Designing a nanobody against a HAD hydrolase-like protein

Let's begin with a phenylalanine. It sits on a helix of our target, a HAD hydrolase-like protein from Pleomorphochaeta sp., flanked by charged residues and close to the edge of a strand. Every structure and binding effect we discuss is a computed estimate, with no measurement behind it.

Here is the target: MKNYKLIIFDFDGTLVNSSPGIYNTANWTVKQLGLDEVEDIEQLNKFIGPPLKDCFKLTYNLDESLLDKACDLYRGKYEKSGQYEVEIFDGVENVLKQLRDKGYILAIATMKYREIVFSMLEHLDLVKYFEYIDGTNIEGTKYKAQILNEIVEHFNIDKKDSILIGDTDHDKDAAVEAKIDFLAVNYGFGYNKKTIVSKDMIGIASTPKDILSYIL

And here is the starting nanobody: QVQLVESGGGLVQAGGSLRLSCAASGRTFSDYVMAWFRQAPGKEREFVAAVLDGDFTYYADSVKGRFTISRDNAKNTVFLQMNSLKPEDTAVYYCAAALTSAILVGERSYKYWGQGTQVTVSS

Co-folded model of the target and the binder:
Amino acid sequence: MKNYKLIIFDFDGTLVNSSPGIYNTANWTVKQLGLDEVEDIEQLNKFIGPPLKDCFKLTYNLDESLLDKACDLYRGKYEKSGQYEVEIFDGVENVLKQLRDKGYILAIATMKYREIVFSMLEHLDLVKYFEYIDGTNIEGTKYKAQILNEIVEHFNIDKKDSILIGDTDHDKDAAVEAKIDFLAVNYGFGYNKKTIVSKDMIGIASTPKDILSYIL
Amino acid sequence: QVQLVESGGGLVQAGGSLRLSCAASGRTFSDYVMAWFRQAPGKEREFVAAVLDGDFTYYADSVKGRFTISRDNAKNTVFLQMNSLKPEDTAVYYCAAALTSAILVGERSYKYWGQGTQVTVSS
């Protein structure tokens, strides 16, 4: 039985349903650039998880010359309104409370900009559960595996006692690179009920409550 | 390595102001998140305010609008300006630091701690 001490969460698709704000802001951005919006949910879902420049390439096939302008437009709109189009997944807050009450160290590792994540956590009254909150830098060059390694080193906790919880293959790949365990959730934006446990996962949580059965 | 020394505590009447200082020695200060925590009698130590690189600041809800954290990197010093003080602000105030650019709120995430300075707010 694993005895974790450090529990690291992705944000979007793991703790919160932020898709309305993300989709609306992304489509608004490309419309400002004179380009077509995307309505296909599978294509829009590619906009959640990767660094922001990569998201514009994946979802909109955006030209390299427009990426800086797109990111600036997106960040401004998301800061003003998009960040508030969000809800906590049912059961997440109870999971966070139980884990904190049992003395686990809770952290966030996300590809969102750290100040926006903090603002969203304040809006949702979730800051109190986390000791360490980090995201990517404004240039988008800080990647998730680097954040994971920094968290583990910061707390001086053995990698075998550390786990990432996330909803996409990007999370899984980051955990593999950082050499920590990975628990998939299938209630977010990436994995779904058809997803099969792979060798790089300790399991799949079908609801937030199921997370406790893997950790406790 | 890093040593933190608080000063500026004391007795003040409700509604008054007080300015705490925390002098850091050892390593370069600019790459550290610097924070204030406080501990009232019989209570757990709680987060008050922090400042990161690029001068991003954040506060506990109980002190927003009344307290201001700032830093002087040339002097390796962080300050806590406390205005509109209430008896509930009575506590030992601790300076804390960690070498990171992440947002840290929990006391377990800070590596270096001062000895504390007493602030007493009388009604």

Numbering runs sequentially along each chain, without antibody conventions. Our phenylalanine is target Phe118, with Arg114, Glu115 and Glu122 nearby. The binder's CDR2 loop faces this helix, while its CDR3 loop makes backbone hydrogen bonds with target Glu131 and Ile133 and reaches over to His154 and Phe155. Each mutant is built on the best design so far and compared with it.

1. We first take Phe56Val/Ser101Thr/Val105Ala/Arg108Lys, and the prediction is a decline in affinity. Binder position 56 now only grazes target Glu115, and Ala105 no longer packs against target Val127. Lys108 lacks the arginine's salt bridge to target Glu131 and its hydrogen bond to the backbone of target Tyr104. Thr101 keeps its backbone bond to target Arg114. Shorter side chains plausibly leave the interface underfilled, but we cannot blame any single change.

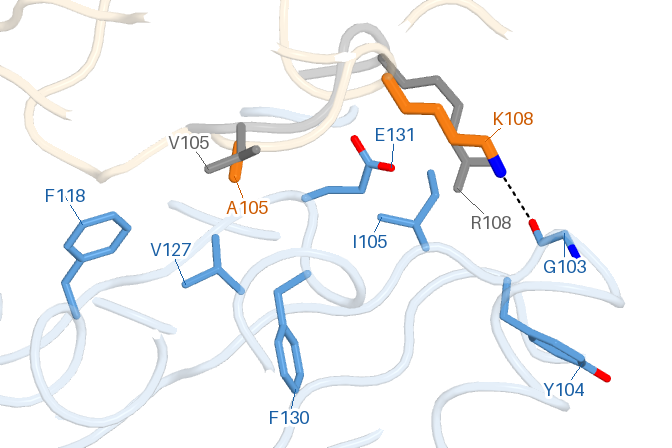
Arg108Lys and Val105Ala near target Tyr104, Val127 and Glu131, with old side chains gray, new ones orange and target residues blue. Throughout, dashed lines are the polar contacts of just the one model drawn; the discussion ignores those that don't recur across predictions.

2. Next comes Thr100Ser/Ser101Asp/Arg108His/Ser109Gly, predicted to bind about as tightly as the best design so far. The binder gives up the hydrogen bond from position 100 to target Tyr132, the salt bridge from 108 to target Glu131, and the packing of 109 on target Phe155. Meanwhile, Asp101 pairs with target Lys142, though it also approaches the like charges of Asp134 and Glu150. Gains and losses may cancel, and we keep the starting design.

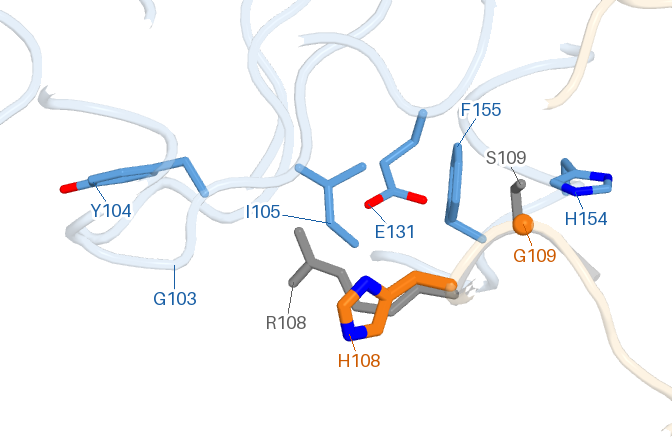
Arg108His and Ser109Gly, with target Glu131, His154 and Phe155.

3. Ser101Tyr is likely a setback for binding. This CDR3 residue hydrogen-bonds to target Arg114 through its backbone both before and after, so the contacts don't explain the loss. Perhaps the ring is awkward to accommodate while gaining no partner. We keep serine.

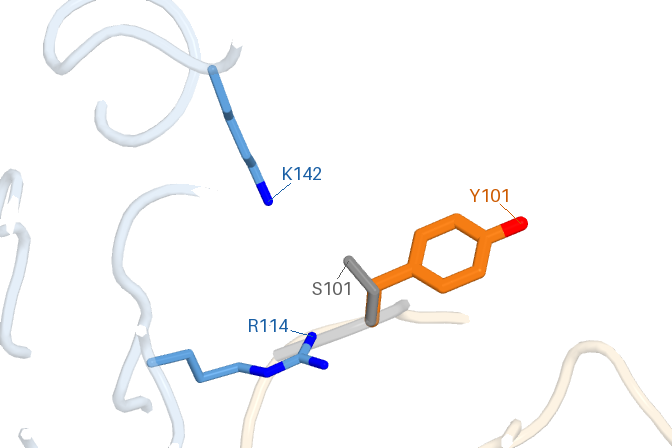
Ser101Tyr beside target Arg114 and Lys142.

4. The model suggests that Phe56Tyr/Thr100Tyr/Ile103Gly/Ser109Thr leaves affinity far lower than before. It cannot place the binder reliably, so we have only the old contacts to reason from. Binder Ile103 normally packs against target Arg114, Phe118 and Ile133 while pairing with the Ile133 backbone. Glycine would strip away that side chain and loosen the loop, which makes it a suspect, although the other changes may contribute.

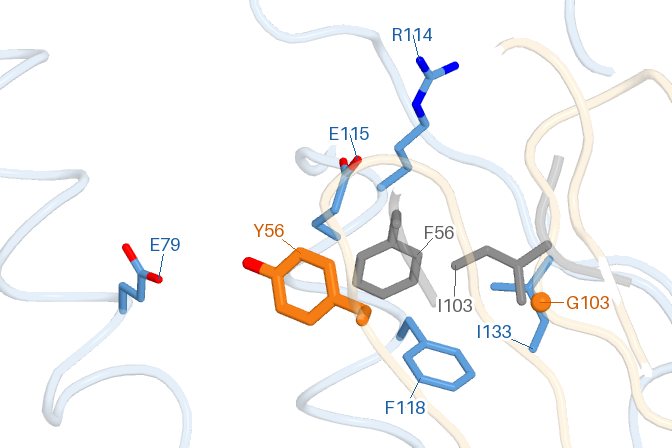
Ile103Gly and Phe56Tyr, shown with target Arg114, Glu115, Phe118 and Ile133.

5. If we make Ile103Leu, we expect it to roughly match the best design so far. Leucine still packs on target Phe118 and Ile133 and keeps the backbone pairing, but loses touch with Arg114. Its neighbors adjust: binder Leu52 meets Phe118, Tyr58 shifts toward target Glu122 and Val127, and Val105 loses its backbone bond to target Glu131. Another branched hydrophobic residue seems acceptable here. With nothing gained, isoleucine stays.

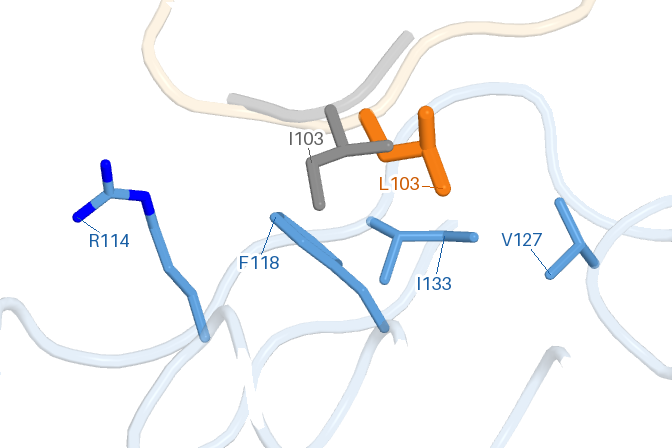
Ile103Leu among target Arg114, Phe118, Val127 and Ile133.

6. For Tyr58Ile, predicted affinity shows no real departure from the best design so far. Either side chain lets this CDR2 position pack on target Phe118, suggesting that a nonpolar surface is enough without an aromatic ring. Some CDR3 contacts slip, including that of binder Ser109 with target Phe155. We retain tyrosine.

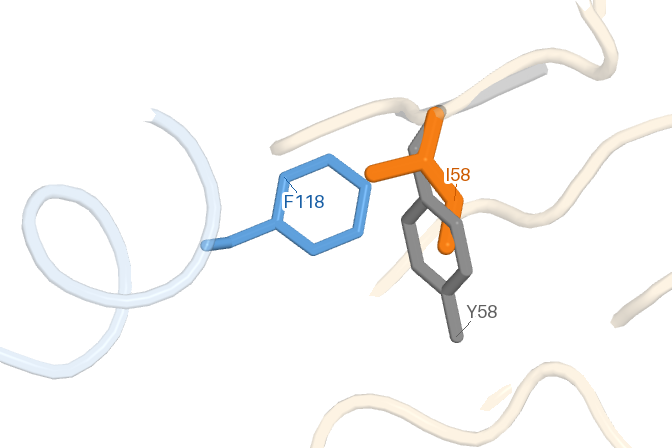
Tyr58Ile against target Phe118.

7. Now consider Asp53Thr, which is modelled as a tighter binder than the best design so far. That may surprise you, because the aspartate in CDR2 forms a salt bridge with target Arg114, and threonine makes no lasting contact at all. The contacts offer no explanation. One possibility is that the charge pair does not repay the cost of taking water away from the aspartate. We carry Thr53 forward.

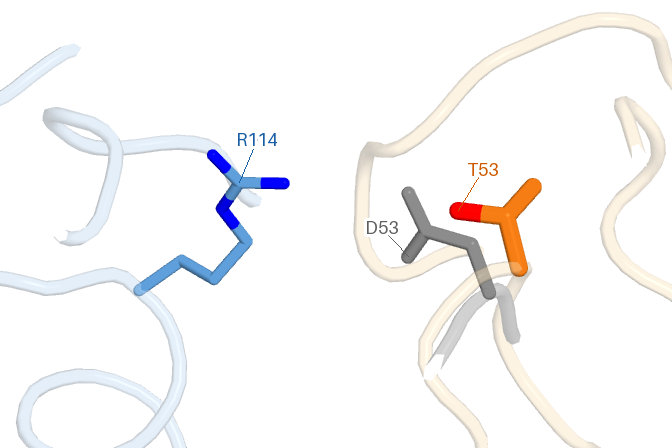
Asp53Thr near target Arg114.

8. Ser109Ala is likely an improvement in binding. In CDR3, removing the hydroxyl costs a hydrogen bond to the backbone of target Glu131, but alanine keeps the backbone bond to target His154 and the packing on Phe155. Binder Ser101 also loses its bond to target Arg114. A methyl group may simply suit the aromatic neighbor better than a hydroxyl does. Ala109 joins Thr53 in the design.

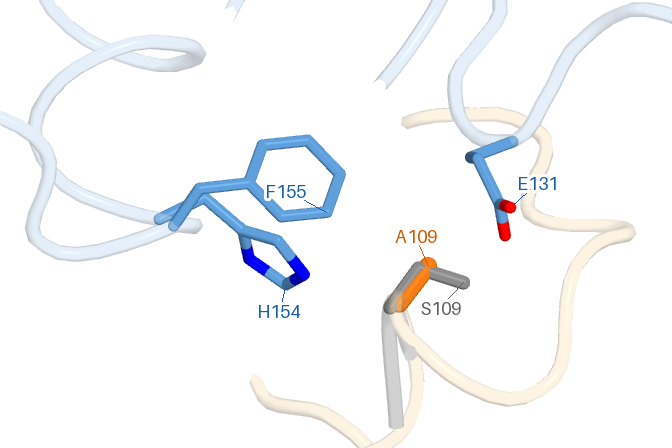
Ser109Ala beside target Glu131, His154 and Phe155.

9. With Thr53Pro/Gly54Asp/Phe56Tyr/Leu99Lys, the model puts affinity higher than before. Binder Asp54, where glycine made no steady contact, forms a salt bridge with target Arg114 despite the nearby negative charge of Glu115. Tyr56 packs on Glu115 but loses the contact with Phe118 that phenylalanine has in the preceding design. Pro53 stays clear of the target and might stiffen CDR2, while Lys99 just brushes target His154. Binder Thr100 now packs on His154, and Ser101 regains its bond to Arg114. We cannot divide the credit, and the whole set goes forward.

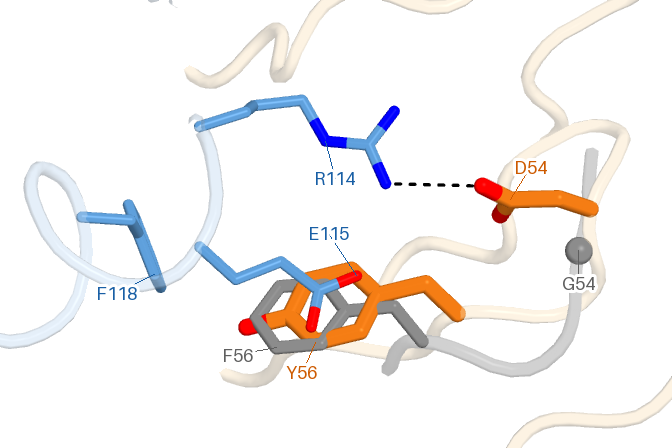
Phe56Tyr and Gly54Asp, with target Arg114, Glu115 and Phe118.

10. If Leu104Gly goes ahead, the best design so far is expected to remain the stronger binder. The binder's leucine lies against the ring of target Tyr132, whereas glycine makes only glancing contact with Glu131. Binder Thr100 picks up packing on Tyr132, evidently without making up the difference. Lost hydrophobic cover and a more flexible CDR3 are both reasonable explanations. Leucine stays.

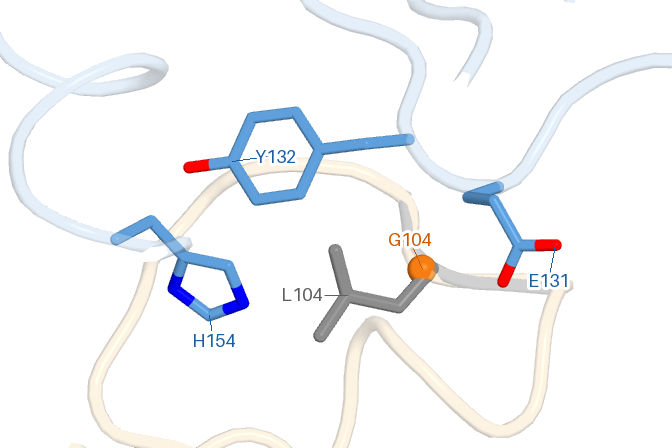
Leu104Gly near target Glu131, Tyr132 and His154.

11. For the reversal Tyr56Phe, computed affinity is essentially unchanged. Both rings pack on target Glu115, although binder Thr100 loses its packing on target His154. The hydroxyl appears dispensable, which suggests that the gain in mutant 9 comes from its other changes. We continue with Tyr56.

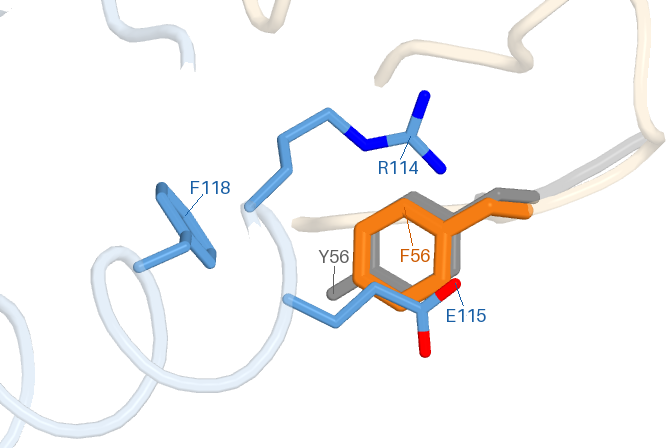
Tyr56Phe beside target Arg114, Glu115 and Phe118.

12. We turn to Asp54Arg/Ala102Gly/Ile103Tyr/Leu104Met, predicted to be a much looser binder than the best design so far. Reversing the charge at binder position 54 removes the salt bridge to target Arg114. Gly102 loses most of alanine's contact with target Tyr132 and Asp134. Tyr103 keeps the backbone pairing with target Ile133, but packs only on the helix, at Arg114, Glu115 and Phe118. Met104 still covers Tyr132, and binder Ser101 gains hydrogen bonds to target Asp134 and Lys142. Poorer fit along the strand may be the trouble, though these changes are not separated.

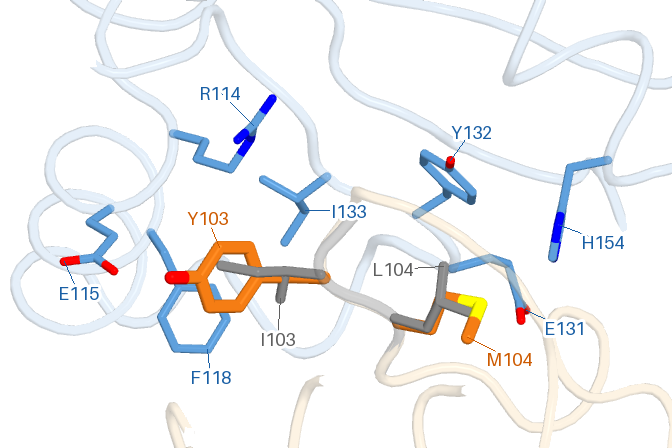
Ile103Tyr and Leu104Met, with target Arg114, Glu115, Phe118, Tyr132, Ile133 and His154.

13. Thr100Gly is likely a wash for affinity. The binder's threonine hydrogen-bonds to target Tyr132 and packs on His154, and glycine does neither. However, binder Leu104 now reaches His154, and Val105 packs on target Glu131. The neighbors may compensate, so this side chain looks optional. We leave threonine in place.

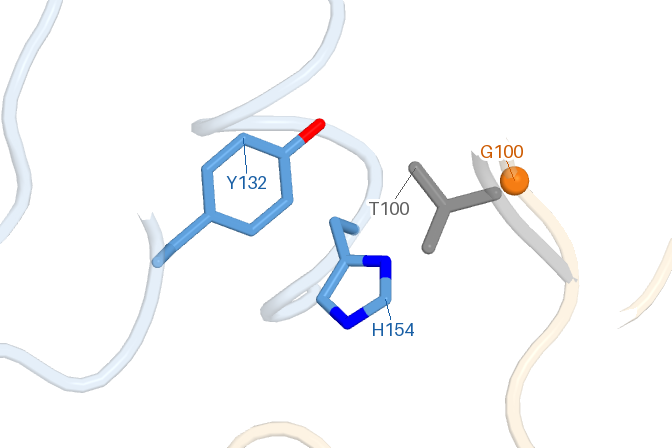
Thr100Gly near target Tyr132 and His154.

14. The model suggests that Gly106Phe lowers affinity. The CDR3 glycine scarcely meets target Phe130 and Glu131, whereas the new ring packs against both, as well as target Arg100, Lys128 and Tyr129. Yet binder Val105 loses its backbone bond to Glu131, and Arg108 loses its bond to the backbone of target Gly103. The extra bulk probably disturbs the loop's seating, so more contact need not help. Glycine stays.

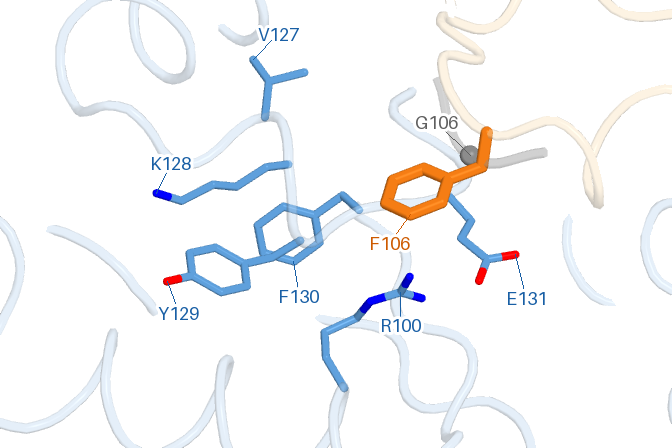
Gly106Phe among target Arg100, Lys128, Tyr129, Phe130 and Glu131.

15. If we make Ile103Met, we expect weaker binding than with the best design so far. Methionine still packs on target Arg114 and Phe118 and keeps the backbone bond to Ile133, but it no longer packs against Ile133. Leucine preserves that packing and is tolerated, while tyrosine, amid other changes, loses it. We can infer that this position should touch both helix and strand, and we keep isoleucine.

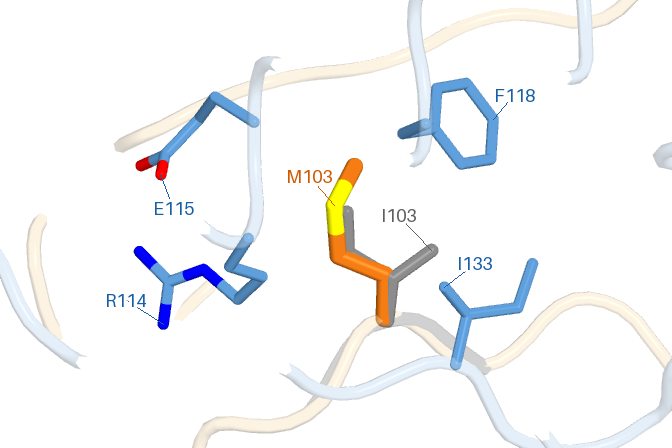
Ile103Met among target Arg114, Glu115, Phe118 and Ile133.

The best design overall is mutant 9, which differs from the start by Asp53Pro/Gly54Asp/Phe56Tyr/Leu99Lys/Ser109Ala. It is predicted to bind far better than the starting nanobody, with a confidently modelled interface.

Its sequence is: QVQLVESGGGLVQAGGSLRLSCAASGRTFSDYVMAWFRQAPGKEREFVAAVLPDDYTYYADSVKGRFTISRDNAKNTVFLQMNSLKPEDTAVYYCAAAKTSAILVGERAYKYWGQGTQVTVSS

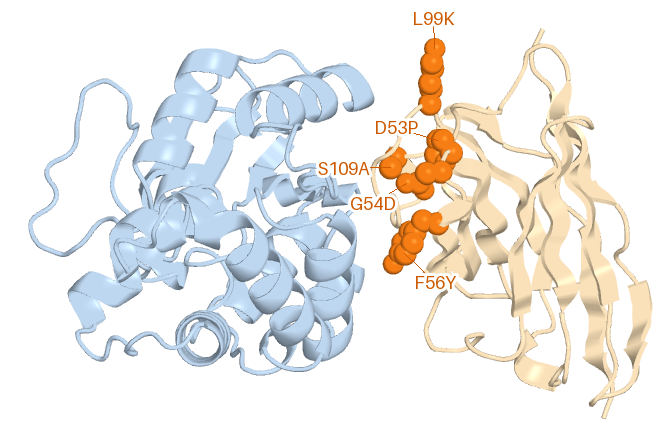
The final complex, with the target pale blue, the binder pale orange and side chains that differ from the start as orange spheres.

So what does this target want? The predictions favor a CDR3 that pairs its backbone with target Glu131 and Ile133. At binder position 103, they favor isoleucine or leucine, bridging target Phe118 and Ile133. They favor a hydrophobic side chain at 104 to cover target Tyr132, and alanine over serine at 109 beside target Phe155. The best design also keeps binder Ala102, Val105 and Arg108, though none is tested alone.

In CDR2, the favored arrangement has either phenylalanine or tyrosine at 56 against target Glu115, and a nonpolar surface at 58 against Phe118. It places aspartate at 54 rather than 53 to meet target Arg114, although the benefit of Asp54 is never isolated. The predictions argue against bulky rings at binder positions 101 and 106, methionine at 103 and glycine at 104, and against trading the loop's backbone hydrogen bonds for extra packing.